# Shaping a minibinder for cytochrome c oxidase subunit 2

Target, cytochrome c oxidase subunit 2 from Acidobacteriota (possibly a single domain of it): MAPLRYVYVLCLAVISMGQAAPAPPPGQPPPGAPTRRIVRISAERFVFFPSRITILAGEEVEFRIKSDDTSHGFRVVGGDVNIAIPKRGKGEATVVVRLQDTGRYRFECSRMCGAGHNFMRGELIVREADGRSTP

Starting minibinder, 86 residues: DNLEDYSEAERRTARMYAEAFSFYLAAGEINREEIAEFLKAAAEKAVEKGLHRLARKFAELEEKFRKGDKTALRELVRFFSRALNQ

In silico complex, binder last:
């Protein structure tokens, strides 16, 4: 029973002299390196969209979270993820999530954003890689 | 209301808010003021997005909650259930 503290920020060292282009530099990782799935989330008072997300156990997923209004938070209940989402126009929050244990995990806004704050919830469903449903 | 009278963008937006509401209900605490504030924010966002029928629906429901209309919750649940089932 591994603790969820193994959710980690995957910081690939980009060894780059003069790398300024949005495209990856020459010398990309060898064929067969894991490719991270990107999931974009928008936050606004008082909703995350999408609010239900399915990932696979062991999958590395990069969440990119942008606000359409005030600052918000993004916390996975029972996990190590708790990050601030900057207000509209100040960028986006990025976090890499990898969960080994199947099940349903709740996510929520972790910064008070108004009287409807309690509506800002969602589900992160972790399934077996072979497509089996969670128990 | 008949959801066929709403645009695809309005129906998609309504489903988004219906999902948020379903998670709220599952938490087991119903607070009429929180629902009114949720609907107010939803109406404001719908206006910003040019979703005028949806904005009007949310504003009408918000007003019913603030007036203490006892049917408001049932009406909201019916509207969101239709949005989830399309």
């Amino acid at each position: 029973m591994a603790p969820l503290r193994y959710v980690y920020v995957l910081c690939l060292a980009v060894i780059s002299m003069g790398q300024a282009a949005p495209a990856p530099p020459p010398g990309q990782p060898p064929p067969g390196a894991p490719t991270r799935r990107i999931v974009r989330i928008s936050a606004e008072r008082f909703v995350f969209f999408p609010s239900r997300i399915t990932i696979l156990a062991g999958e590395e997923v990069e969440f990119r979270i942008k606000s359409d209004d005030t600052s918000h938070g993004f916390r996975v209940v029972g996990g190590d993820v708790n990050i601030a989402i900057p207000k509209r126009g100040k960028g986006e929050a990025t976090v890499v999530v990898r969960l080994q244990d199947t099940g349903r995990y709740r996510f929520e806004c972790s910064r008070m954003c108004g009287a409807g704050h309690n509506f800002m919830r969602g589900e992160l469903i972790v399934r077996e890689a072979d497509g089996r449903s969670t128990p | 209301d008949n959801l066929e009278d709403y645009s695809e963008a309005e129906r998609r937006t309504a489903r988004m808010y219906a999902e948020a509401f379903s998670f709220y209900l599952a938490a087991g605490e119903i607070n009429r003021e929180e629902i009114a504030e949720f609907l107010k924010a939803a109406a404001e966002k719908a206006v910003e997005k040019g979703l005028h029928r949806l904005a009007r629906k949310f504003a009408e429901l918000e007003e019913k909650f603030r007036k203490g209309d006892k049917t408001a919750l049932r009406e909201l649940v019916r509207f969101f259930s239709r949005a989830l089932n399309q």

The target site combines a hydrophobic patch (F46, V47, F49, F119), an acidic group (E44, D68, D69) and a polar flank (S51, R52, R121 to E123). The binder meets it with helices 1 and 2, which are joined by a loop. No experiment lies behind these structures or binding outcomes; all are predictions. Each variant is built on and compared with the template, the best design so far.

## The target-facing side of helix 2

In your opinion, does F38N push predicted affinity up or down?

Prediction: Down, by a wide margin. Binder F38, in helix 2, rests against target F119. N38 still reaches that ring and also meets target F46, but a small polar amide is probably a poor substitute for a phenyl ring between aromatic neighbours. The starting design remains the template.

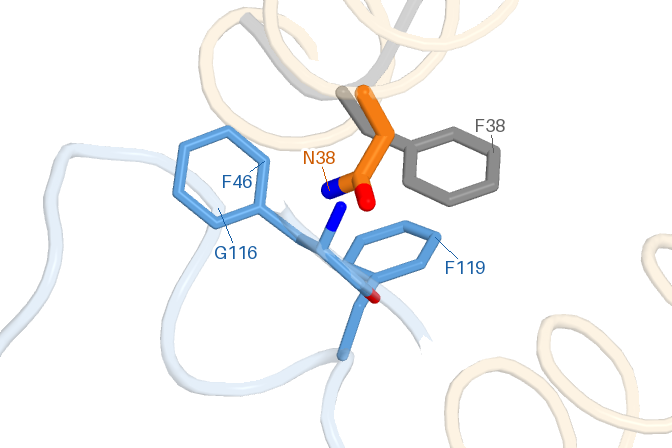
F38N beside target F46, G116 and F119, with the old side chain gray, the new one orange and target residues blue. In every panel, a dashed line is a polar contact in that particular model; the text follows the consensus of the predictions, so the two can differ.

Which way does predicted affinity move with A20D/K45D?

Prediction: Sharply downward. Binder A20, in helix 1, sits against target V47, while K45, in helix 2, forms a salt bridge with target D69 and a hydrogen bond to the backbone of target D68. The variant cannot be placed reliably, so its contacts are unknown. Either aspartate could be costly, one facing a hydrophobic surface and the other facing acids.

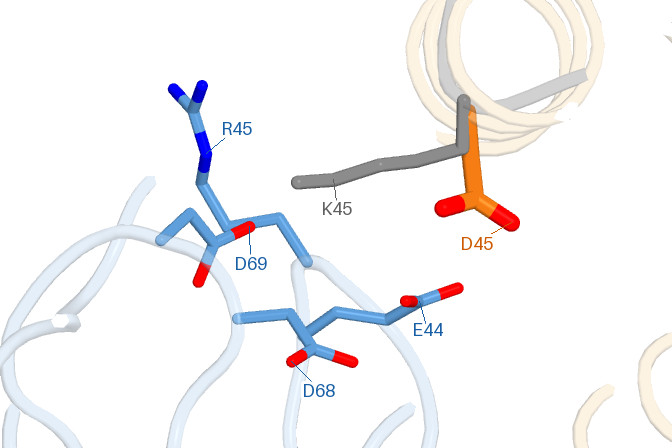
K45D near target E44, R45, D68 and D69, with the variant laid onto the earlier design's pose.

Does E34D/I35D leave predicted binding unchanged?

Prediction: No, it falls steeply. Early in helix 2, binder E34 hydrogen-bonds to target N118 and I35 leans on target F119. D34 trades that bond for contact with F119, and D35 only grazes the ring. Salt bridges to target R52 and D69 disappear, although one forms to R121. Replacing a hydrophobic contact with a charge may contribute, but the mutations are not tested separately here.

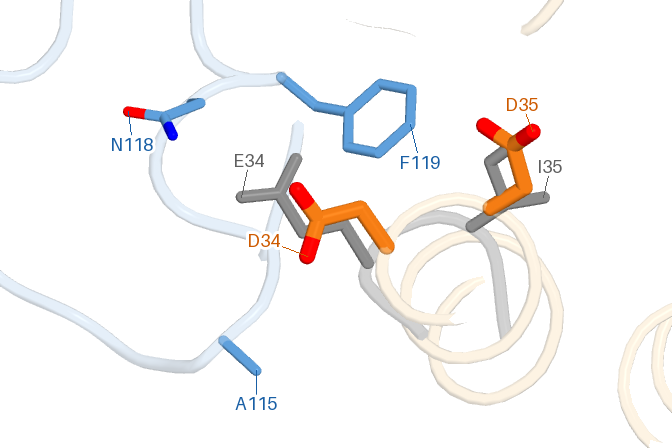
E34D/I35D beside target A115, N118 and F119.

## Helix 1, the loop and the start of helix 2

What does M16S/Y17N do to predicted affinity?

Prediction: Lowers it greatly. In helix 1, binder M16 covers target F49, and Y17 lies against target V47 while hydrogen-bonding to target E44. No dependable binding arrangement emerges for the variant. Two short polar side chains plausibly offer too little surface to the hydrophobic patch.

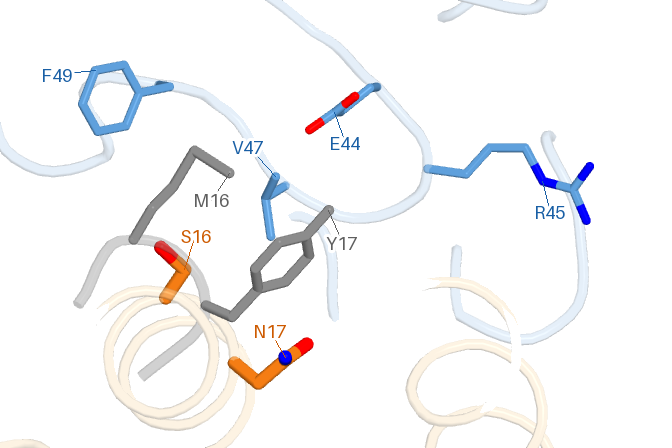
M16S/Y17N near target E44, R45, V47 and F49.

In which direction does I30N push predicted binding?

Prediction: Upward, and I30N joins the template. This binder loop position makes no lasting target contact with either side chain. Elsewhere, binder A27 and N31 settle against target F119 and binder E48 pairs with target R88. Meanwhile binder E19 loses its bonds to target S51 and R52, and F21 leaves target F119. The benefit seems indirect, perhaps arising from the loop's shape.

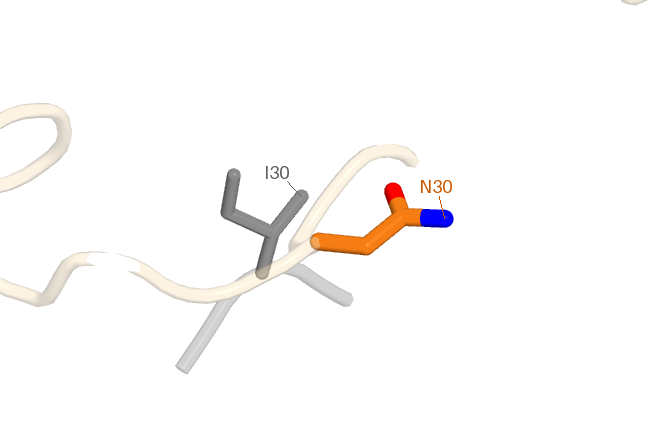
I30N, with no target residue close enough to be drawn.

Does the Y17L/E34K variant show enhanced predicted affinity over the template?

Prediction: No, greatly diminished. The binder adopts a different pose. Its Y17 bonds to target E44 and contacts V47 and F49, whereas L17, which has no hydroxyl, meets target F46 instead. Binder E34 rests on target F119 in this template, but K34 only brushes it. The tyrosine may help orient helix 1, though the charge reversal could also matter.

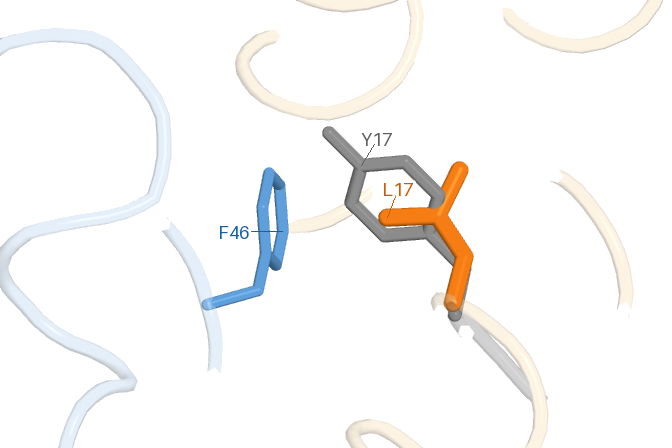
Y17L beside target F46, with the old binder laid onto the new pose.

Would you expect E19S/E34D to push affinity up or down?

Prediction: Far down. Binder position 19, in helix 1, is only marginally in touch with target S51 before and after. Shortening E34 turns its firm contact with target F119 into glancing ones around that residue. Binder F21 and F38 take over from A27 and N31 against the same ring. These exchanges do not clearly explain so large a loss.

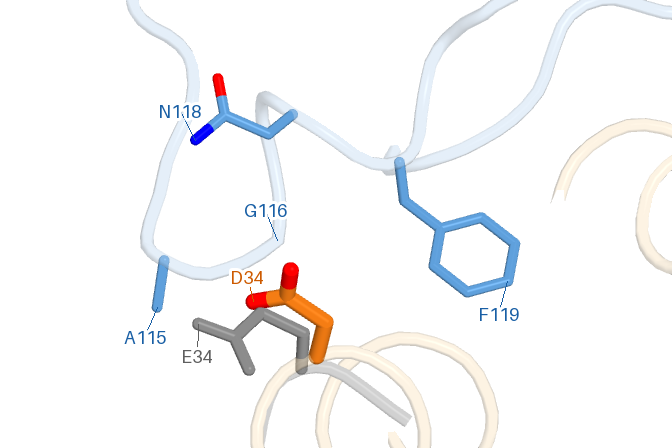
E34D beside target A115, G116, N118 and F119.

## The far end of helix 1

Where does predicted affinity move with F23W/E37D?

Prediction: Steeply downward. Binder F23 lies across target R52 and R121 to E123. W23 keeps those contacts and adds a hydrogen bond to target S51, while D37, in helix 2, touches target A115 as E37 does. However, binder Y17 leaves target F49, A20 loses a backbone hydrogen bond to target S51, and A27 shifts from target F119 to R121. An added bond does not guarantee a net gain, and neither mutation can be blamed alone.

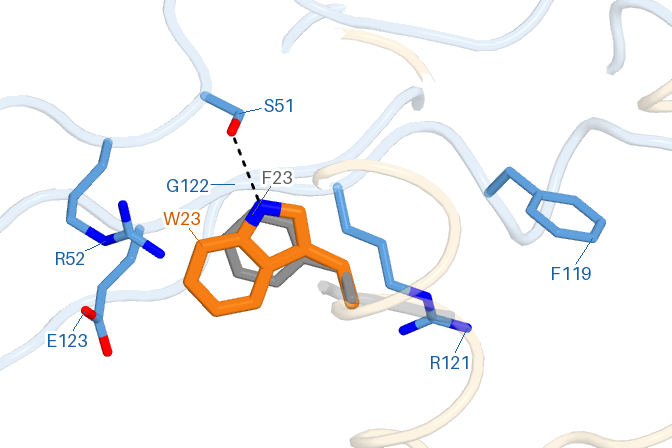
F23W among target S51, R52, F119 and R121 to E123.

Is predicted binding unchanged by S22G?

Prediction: No, it goes down. Binder S22 only skims target R52, and G22 has no persistent contact. With so little lost at the interface, a likelier cause is glycine's flexibility, which tends to destabilize a helix.

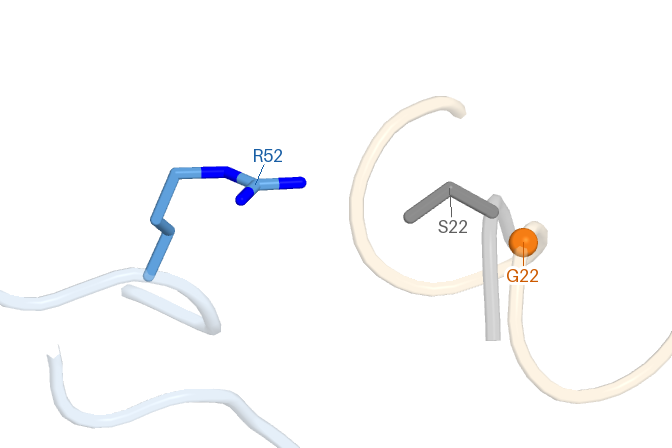
S22G near target R52.

Can you say what E19S/Y24H does to predicted affinity?

Prediction: Lowers it substantially. Binder Y24 lies against target F119. H24 keeps that contact, bonds to the same residue's backbone and reaches target R121, while position 19 stays at the fringe of target S51. Binder F21 and I35 replace A27 and N31 against target F119. The contacts give no clear cause, though the smaller, more polar histidine may cover that ring less well.

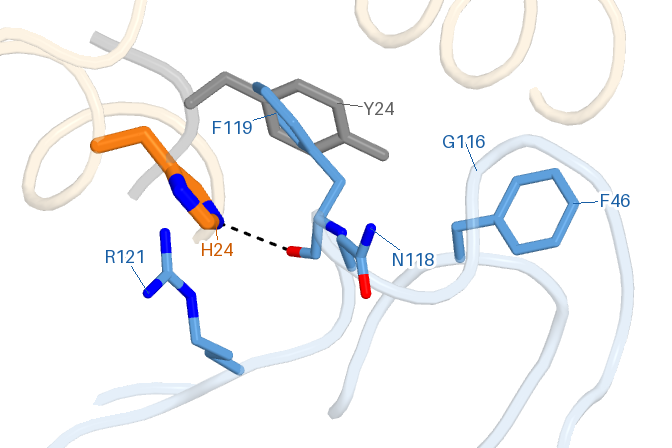
Y24H among target F46, G116, N118, F119 and R121.

## The basic end of helix 2

Which way does E34D/K45I push predicted binding?

Prediction: Strongly downward. Binder K45 touches target E44 and bonds to the backbone of target D68. I45 has no side-chain donor and lies against target R45 and F46 instead, while position 34 stays on target F119. The pose shifts, and binder Y17 loses its bond to target E44. Removing a positive charge beside the acids is a plausible cause, although E34D also appears in other losing variants.

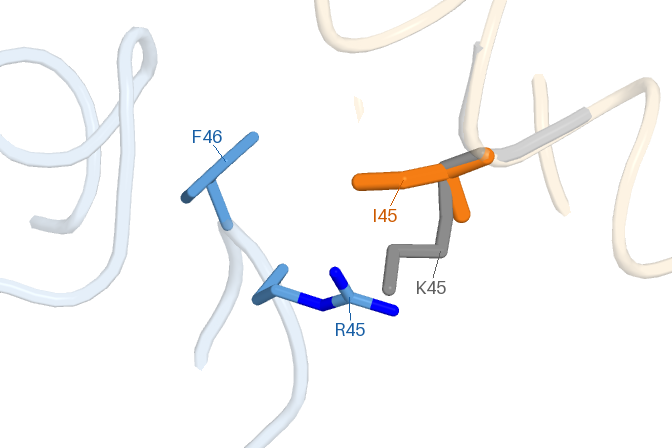
K45I beside target R45 and F46, with the old binder laid onto the new pose.

Is predicted affinity enhanced over the template in the E29H/K49R variant?

Prediction: Yes, enhanced, and both mutations are carried forward with I30N. In the binder loop, E29 has no stable partner, whereas H29 meets target N118 and hydrogen-bonds to target R121. In helix 2, K49 scarcely reaches target E44, but R49 forms a salt bridge with it, probably helped by arginine's long reach and broad charged group. Either mutation, or both, may supply the gain.

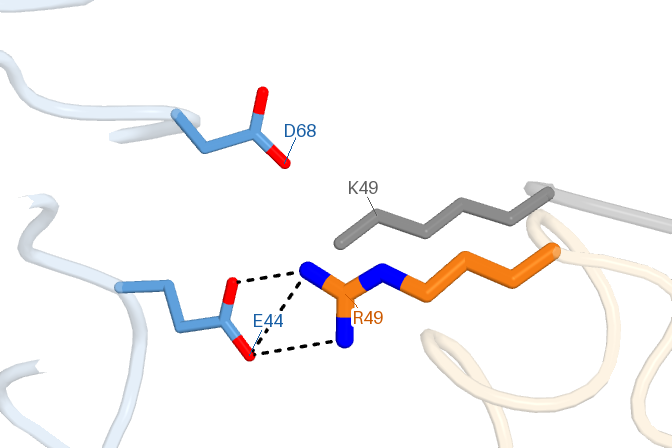
K49R near target E44 and D68.

What is your view: does F23N/R49N send predicted affinity up or down?

Prediction: Down, and heavily. Binder F23 spans target S51 and R121 to E123, while N23 contacts only R121, bonding to its backbone. Binder N49, short and neutral, loses the salt bridge to target E44, although K45 picks one up. The variant gives up both a broad aromatic contact and a positive charge, and each probably costs something.

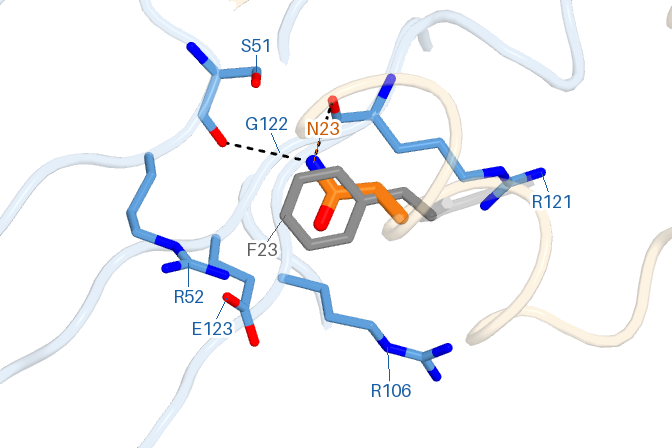
F23N among target S51, R52, R106 and R121 to E123.

## Positions 20 to 24 and the neighbouring helix

In which direction does predicted affinity move with F23S/H29Q?

Prediction: Downward. Binder S23 hydrogen-bonds to the backbone of target S51 but gives up the ring's coverage of target R121 to E123. In the loop, Q29 does not keep the histidine's hold on target N118 and R121. New backbone bonds from binder E19 and A20 to target S51 apparently fail to make up the difference.

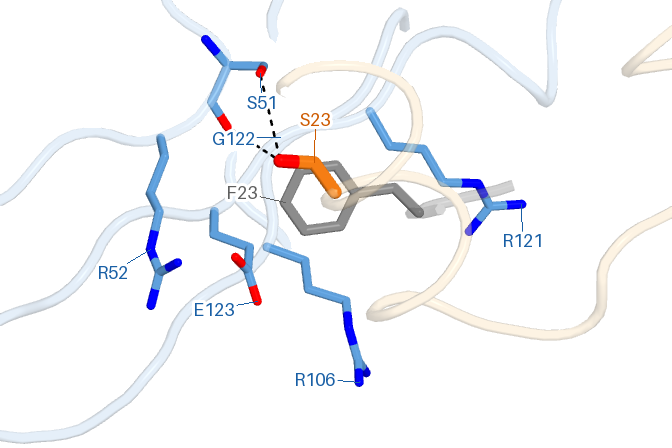
F23S among target S51, R52, R106 and R121 to E123.

Does A20S/F23W leave predicted binding as it is?

Prediction: No, it goes up, and both mutations enter the template. Binder S20 keeps alanine's contact with target V47 and adds hydrogen bonds to the backbones of target F46 and F119. W23 retains the phenylalanine's contacts, reaches target R52 and bonds to target S51, as an indole NH allows. F23W also appears in a losing variant, with E37D on an earlier template, so the gain cannot be assigned to tryptophan alone.

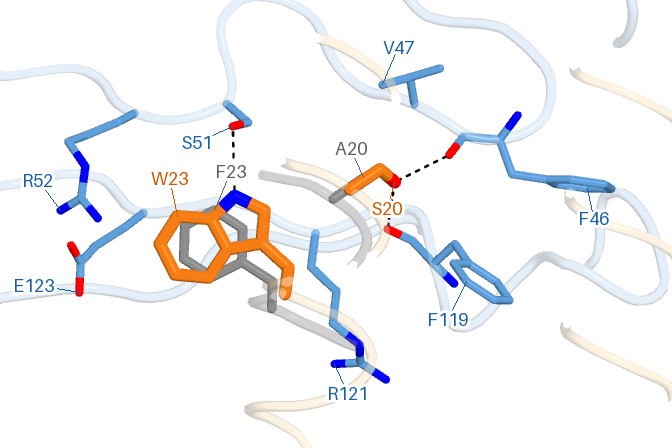
A20S/F23W among target F46, V47, S51, R52, F119, R121 and E123.

What effect does Y24T/K45Q have on predicted affinity?

Prediction: Lowers it sharply. Binder Y24 covers target N118 and F119, whereas T24 keeps only F119, adding a bond to its backbone. In this template, binder K45 forms salt bridges with target D68 and D69. Neutral Q45 substitutes hydrogen bonds to target D69 and the backbone of target R45. These bonds seem a poor exchange for a ring and a complementary charge.

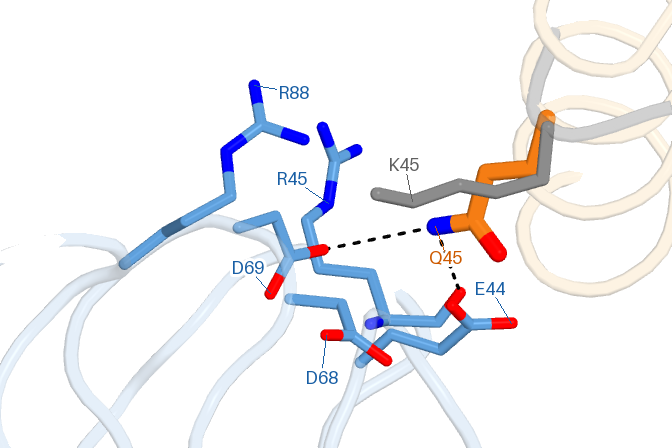
K45Q among target E44, R45, D68, D69 and R88.

In which direction does A41Y push predicted binding?

Prediction: Downward. Binder A41, in helix 2, fits against target R45 and F46. Y41 keeps both contacts and hydrogen-bonds to target E44, but binder Y17 loses its own bond to that acid. Binder S20 also loses its bond to target F119, and F21 its contact there. The bulky ring appears to gain at its neighbours' expense.

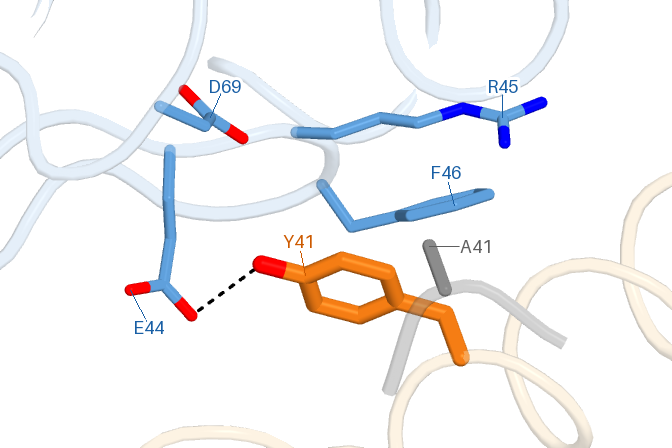
A41Y beside target E44, R45, F46 and D69.

Does the S20L/R49Y variant show higher predicted affinity than the template?

Prediction: No, far lower. In the template, binder S20 bonds to the target backbone at F46 and F119, and R49 forms salt bridges with target E44 and D68. The variant's placement is too uncertain to read contacts from. Leucine may be too large for the serine's space, and tyrosine lacks the arginine's charge.

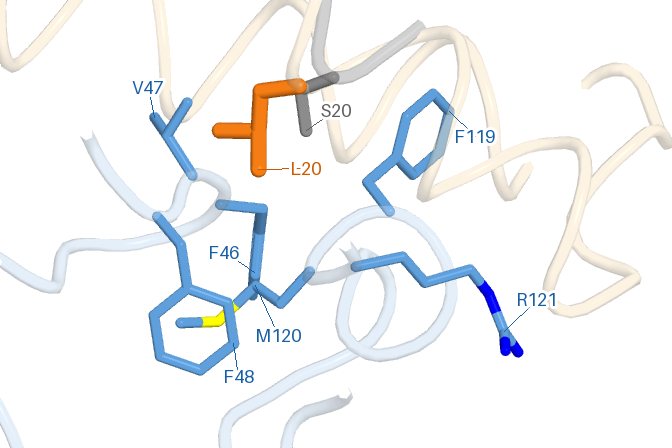
S20L near target F46, V47, F48 and F119 to R121, with the variant laid onto the earlier design's pose.

## The whole interface

The best design carries A20S/F23W/E29H/I30N/K49R. It is predicted to bind far better than the starting design, and its interface is modelled with confidence.

Final sequence: DNLEDYSEAERRTARMYAESFSWYLAAGHNNREEIAEFLKAAAEKAVERGLHRLARKFAELEEKFRKGDKTALRELVRFFSRALNQ

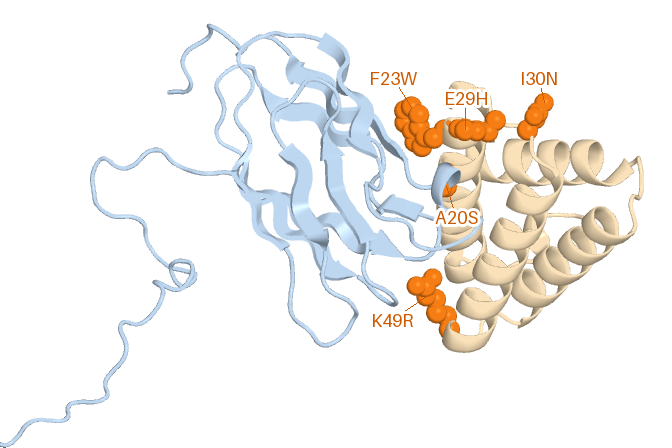
The final complex, with the target pale blue, the binder pale orange and side chains that differ from the start as orange spheres.

On the target's hydrophobic patch, the predictions favor large nonpolar or aromatic binder residues: M16 and Y17 over target V47, and F21, Y24, I35 and F38 around target F119. Among these, only F38 is tested alone. Across the polar flank they favor an aromatic ring at binder position 23, and facing target E44, D68 and D69 they favor the positive charges of K45 and R49 along with the hydroxyl of Y17.

Where the helices approach the target closely, small side chains fare best: serine or alanine at binder position 20, and alanine at 41. The favored loop carries H29, which reaches the target, and N30, which seems to act indirectly.

The predictions argue against glycine at binder position 22 and, less directly because the mutations come in pairs, against replacing E34 or E37 or putting acids at 20, 35 or 45. Above all, they disfavor giving up aromatic coverage or a complementary charge for the sake of a new hydrogen bond.